The starting design is a 70-residue minibinder that lays two helices against a largely helical, hydrophobic patch of an SCP2 domain-containing protein from Vulcanisaeta.

Target sequence: MTYIFPSREWVDVLCLSLNSDRDFLNAINGWKIDLLLVGRNLSPNVINYLQRTYGVNRVDTVGIFLKFNNSCNEASFIINPDVGSYDYVVIADYDVWLKVLSGLSDPVTTMLSVFRKLEVRGSMVTLVRLAANIVSPMARVIMRIPTEIIR

Starting design: PKWKDLTPAQKRAARFAALKIVFLRLIERQGRRKGLSKEEAKRKARDDFELVRGSLQPIANFFQVQIDLN

The binder's first helix rests on target L112, F115, M124 and V128 and hydrogen-bonds to the target backbone between R116 and G122. Its second helix runs along target V125 to A139 and reaches M111. All structures and binding effects here come from computation rather than experiment. Each mutant carries one binder mutation and is compared with the working design, the best so far.

Q: Would A to Y at position 18 hurt how this binder sticks to the target?

A: No, no real effect is predicted. Tyrosine keeps alanine's contact with target L112 and adds a hydrogen bond from the first helix to target R116. The extra bond brings no evident benefit, so alanine stays.

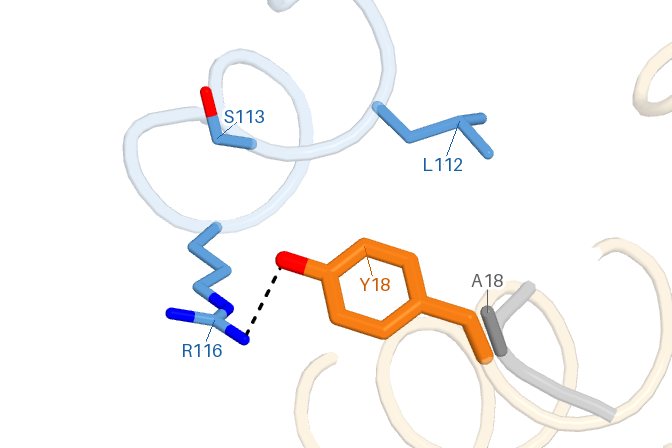
A to Y at position 18, with the old side chain gray, the new one orange, and target L112, S113 and R116 blue. The close-ups each come from a single predicted structure, whose polar contacts are dashed; the text goes by what most predictions agree on, which may be fewer bonds.

Q: What is your best estimate: does D to V at position 48 strengthen, weaken or preserve binding?

A: Preserves it, by this estimate. On the second helix, aspartate touches target V125, whereas valine touches M124. Trading one hydrophobic neighbour for another seems an even exchange, and aspartate stays.

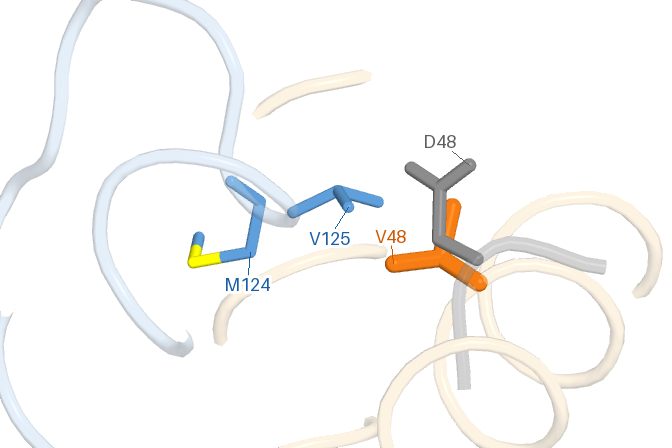
D to V at position 48, with target M124 and V125.

Q: Is binding gained or reduced with I to A at position 27?

A: Gained, in the prediction. Isoleucine on the first helix presses against target M124, while alanine only grazes it. The branched side chain may have crowded this spot. This mutant becomes the working design.

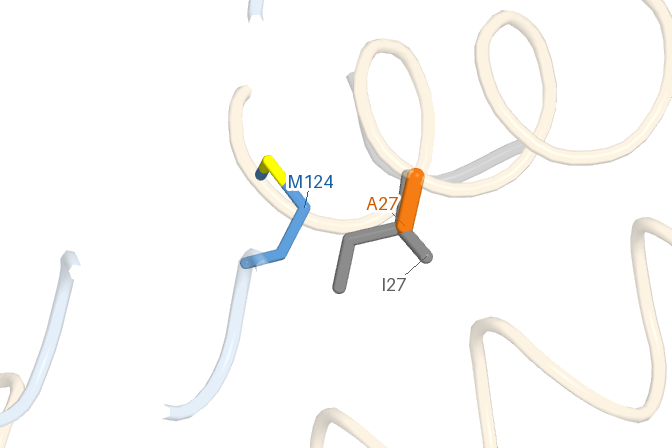
I to A at position 27, with target M124.

Q: Does K to P at position 2 affect how the binder binds the target?

A: It isn't predicted to. Neither residue makes lasting contact with the target from this loop, and the mutation is set aside.

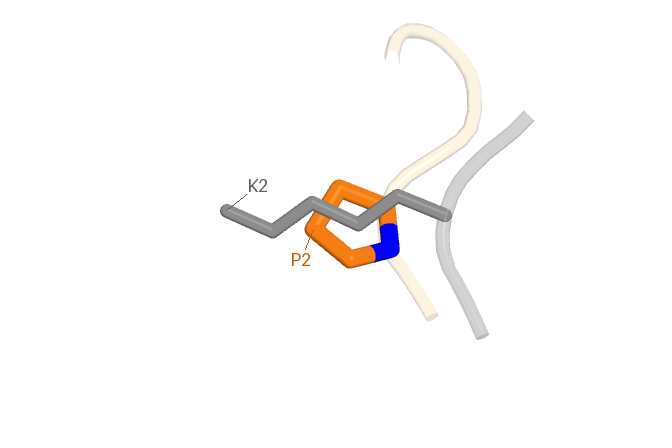
K to P at position 2, with no target residue near enough to draw.

Q: Could you say whether V to L at position 65 is favourable for binding?

A: Neutral, as modelled. Neither hydrophobic side chain engages the target steadily from this second-helix position. Binder L56 loses its contact with target V128 at no apparent cost. Valine stays.

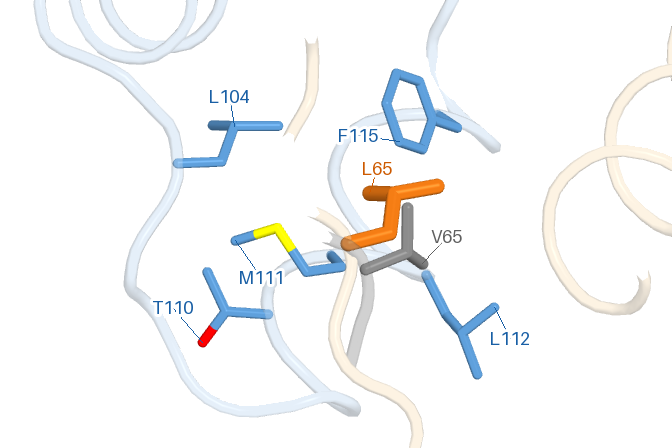
V to L at position 65, with target L104, T110, M111, L112 and F115.

Q: Does R to F at position 33 weaken or strengthen the binder's grip?

A: Weakens it greatly, by prediction. Arginine on the first helix forms a salt bridge with target E119, while phenylalanine finds no stable partner. Farther off, binder Q30 gains contact with target V120 and M124, and binder D48 leaves target V125, so the ring may alter how the binder sits. The mutant is dropped.

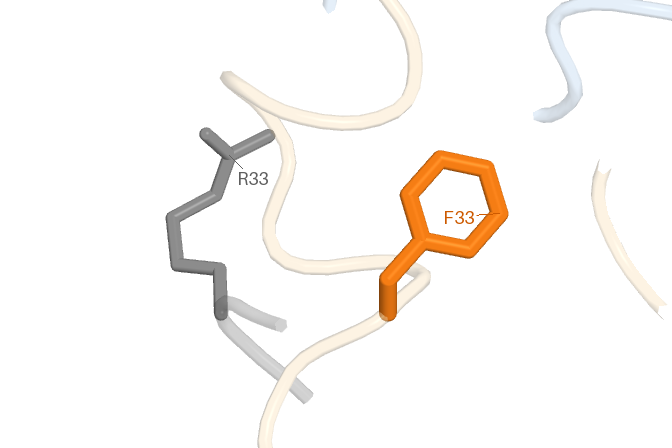
R to F at position 33, with the old binder overlaid on the new pose and no target residue near enough to draw.

Q: Would R to T at position 33 hurt binding?

A: No, it is expected to make little difference. Threonine also gives up the salt bridge to target E119, which suggests that phenylalanine's penalty comes from something else, perhaps its aromatic bulk. The working design keeps arginine.

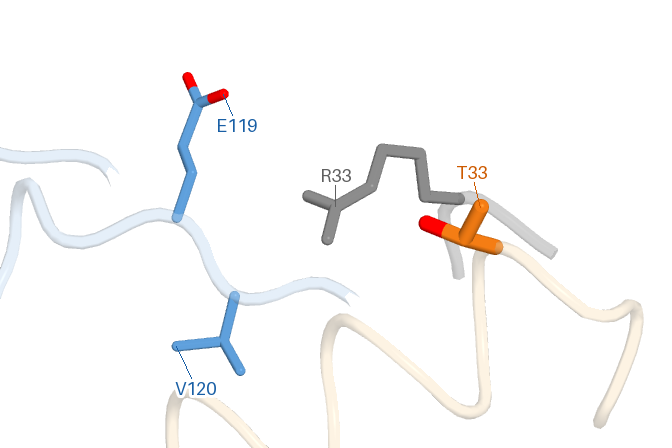
R to T at position 33, with target E119 and V120.

Q: By your best estimate, does R to P at position 29 strengthen, weaken or preserve binding?

A: Weakens it, by this estimate. Arginine hydrogen-bonds to the backbone of target R116 and L118. Proline cannot donate such bonds and also tends to distort helices, so either effect could be responsible. Arginine stays.

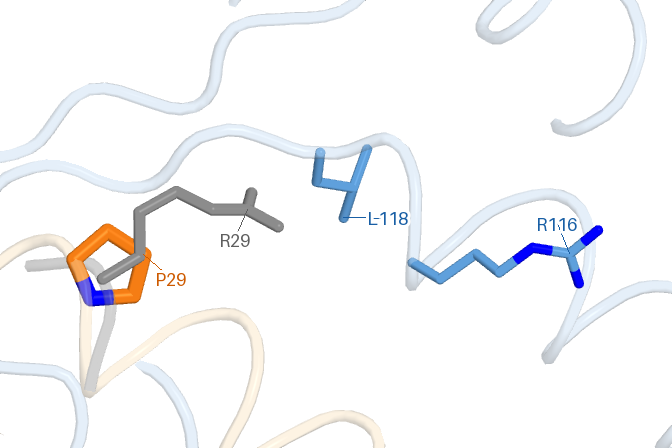
R to P at position 29, with target R116 and L118.

Q: Is binding gained or reduced with R to Y at position 15?

A: Gained, as computed. Arginine has no steady hold on the target from this first-helix position. Tyrosine lies against target V108 and M111 and hydrogen-bonds to the backbone of D106. A ring tipped with a hydroxyl plausibly suits a hydrophobic patch bordered by exposed backbone. The mutation joins A27 in the working design.

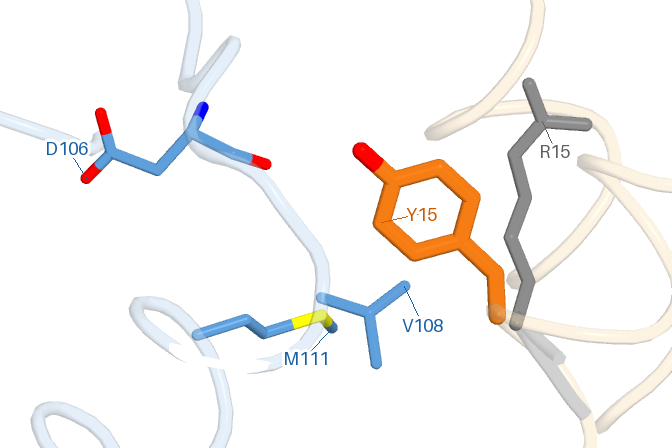
R to Y at position 15, with target D106, V108 and M111.

Q: Can you tell me whether R to E at position 33 affects binding?

A: It doesn't appear to in the prediction. Glutamate reverses the charge and loses the pairing with target E119, further evidence that this salt bridge is dispensable. The working design is unchanged.

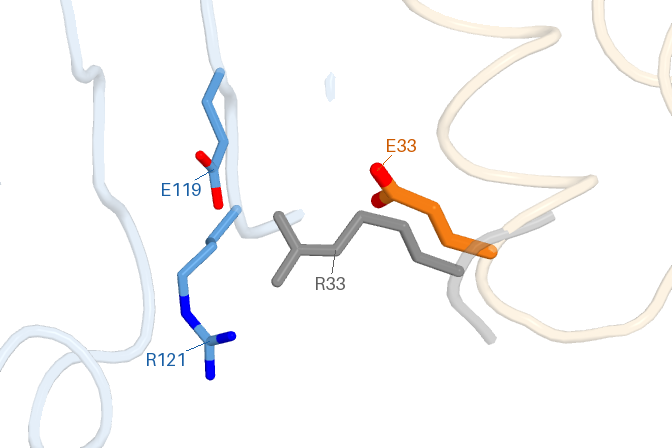
R to E at position 33, with target E119 and R121.

Q: Is L to E at position 19 a favourable change for binding?

A: No, it is predicted to be unfavourable. Both residues touch target M111, and neighbours on the first helix even gain contacts. The likely cost is placing a charge against a hydrophobic surface, so leucine stays.

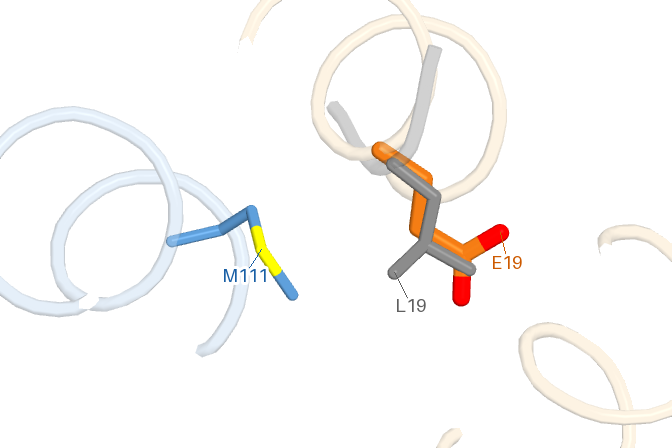
L to E at position 19, with target M111.

Q: Could you advise whether S to L at position 55 weakens or strengthens the grip?

A: Weakens it, as modelled. Leucine keeps serine's contact with target R129 and adds A132, but the backbone of binder L51 loses its hydrogen bond to target R129. The larger side chain may disturb that arginine's fit against the second helix. Serine stays.

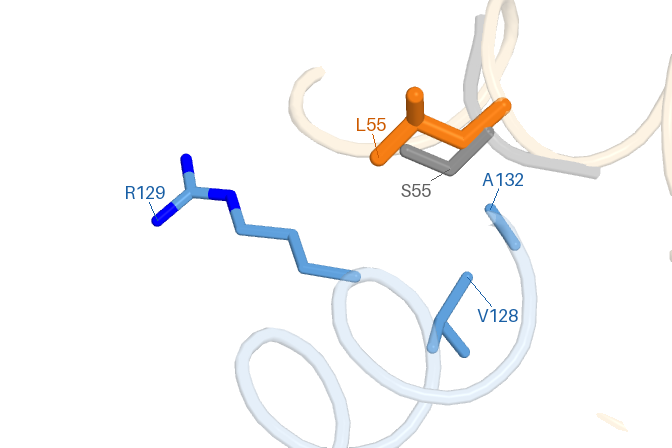
S to L at position 55, with target V128, R129 and A132.

Q: Would F to V at position 63 hurt how the binder sticks?

A: Yes, it's predicted to hurt. Phenylalanine reaches from the second helix to target L104, M111 and F115. Valine, apparently too short, holds none of them, and binder I67 also slips off target S105. The mutant is dropped.

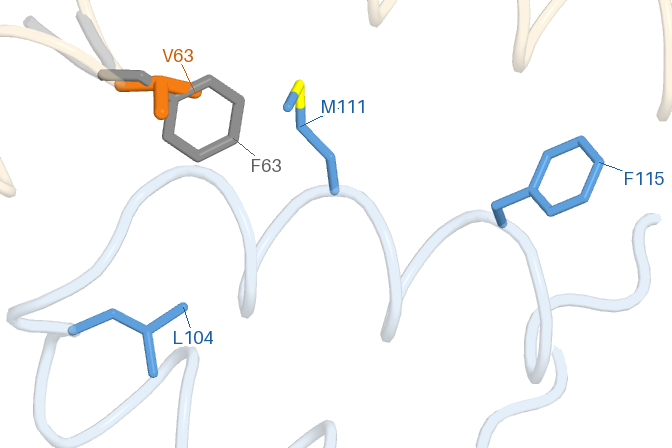
F to V at position 63, with target L104, M111 and F115.

Q: Would you estimate that L to T at position 56 strengthens, weakens or preserves binding?

A: Weakens it sharply, by this estimate. Leucine on the second helix sits against target V128, which the smaller, more polar threonine hardly reaches. Other mutants lose this contact harmlessly, so its loss alone doesn't explain the drop. Threonine's polarity or poorer fit in a helix may contribute. Leucine stays.

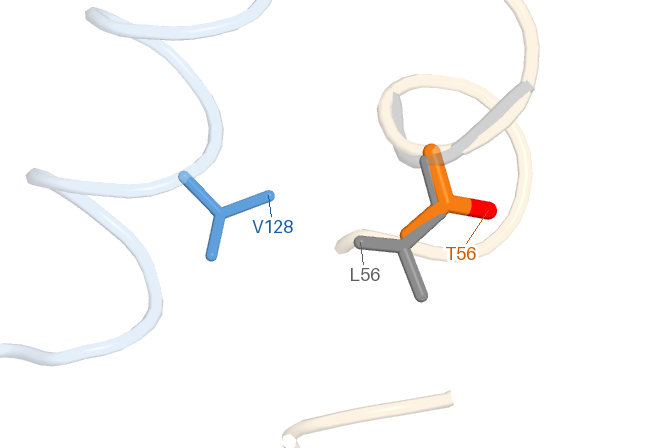
L to T at position 56, with target V128.

Q: Is binding gained or reduced with F to L at position 63?

A: Neither; predicted binding is about the same. Leucine lets go of target L104 and F115 but, unlike valine, still reaches M111. Hydrophobic reach seems to matter more here than an aromatic ring. The working design keeps phenylalanine.

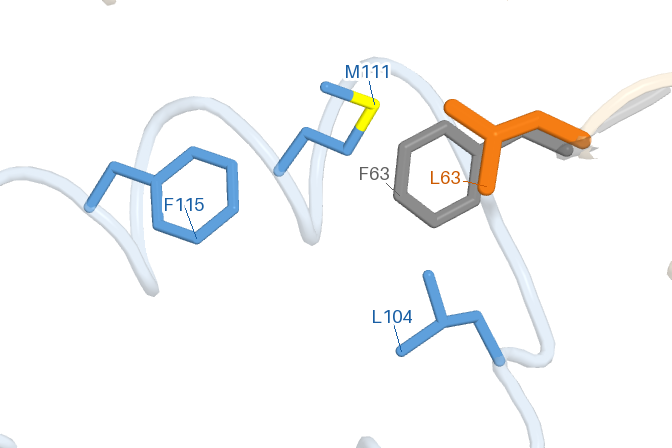
F to L at position 63, with target L104, M111 and F115.

Q: Does I to R at position 67 affect how the binder binds the target?

A: It seems to: predicted binding improves. Near the end of the second helix, isoleucine touches target S105, whereas arginine lies against P107 in the same loop. Binder F62 also gains contact with target L104, and binder L26 with target R116. No salt bridge appears, so arginine's length may matter more than its charge. The mutation is carried forward.

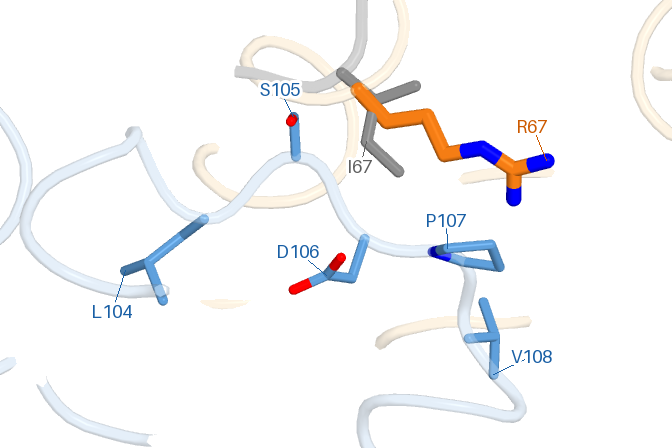
I to R at position 67, with target L104, S105, D106, P107 and V108.

The best design overall combines R to Y at position 15, I to A at position 27 and I to R at position 67. It is predicted to bind far better than the start, and its interface is modelled with confidence.

Final design: PKWKDLTPAQKRAAYFAALKIVFLRLAERQGRRKGLSKEEAKRKARDDFELVRGSLQPIANFFQVQRDLN

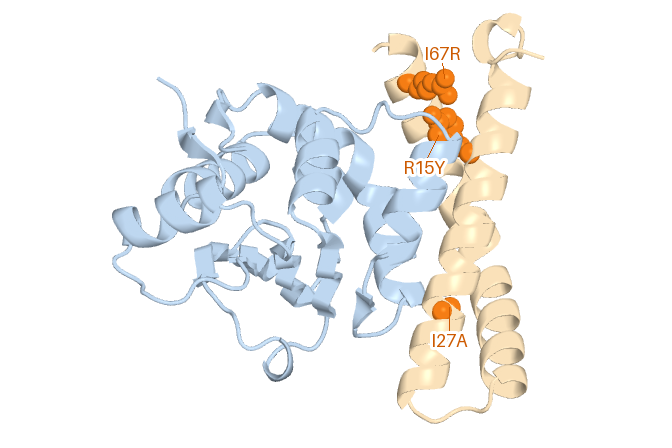
The final complex, with the target pale blue, the binder pale orange and the side chains that differ from the start as orange spheres.

Against this target, the predictions favor a hydrophobic binder face edged with hydrogen bonds to the target backbone. On the first helix, that means tyrosine at 15 for target D106, V108 and M111, a nonpolar residue such as leucine at 19, a small one at 27 beside target M124, and arginine at 29 for the backbone of target R116 and L118. On the second, they favor small serine at 55 beside target R129, leucine at 56, phenylalanine or leucine at 63 to reach target M111, and arginine at 67 against target P107.

They disfavor a negative charge at 19, proline at 29, extra bulk at 27 or 55, and short branched residues at 56 or 63. Position 33 can do without its salt bridge, but phenylalanine there is best avoided.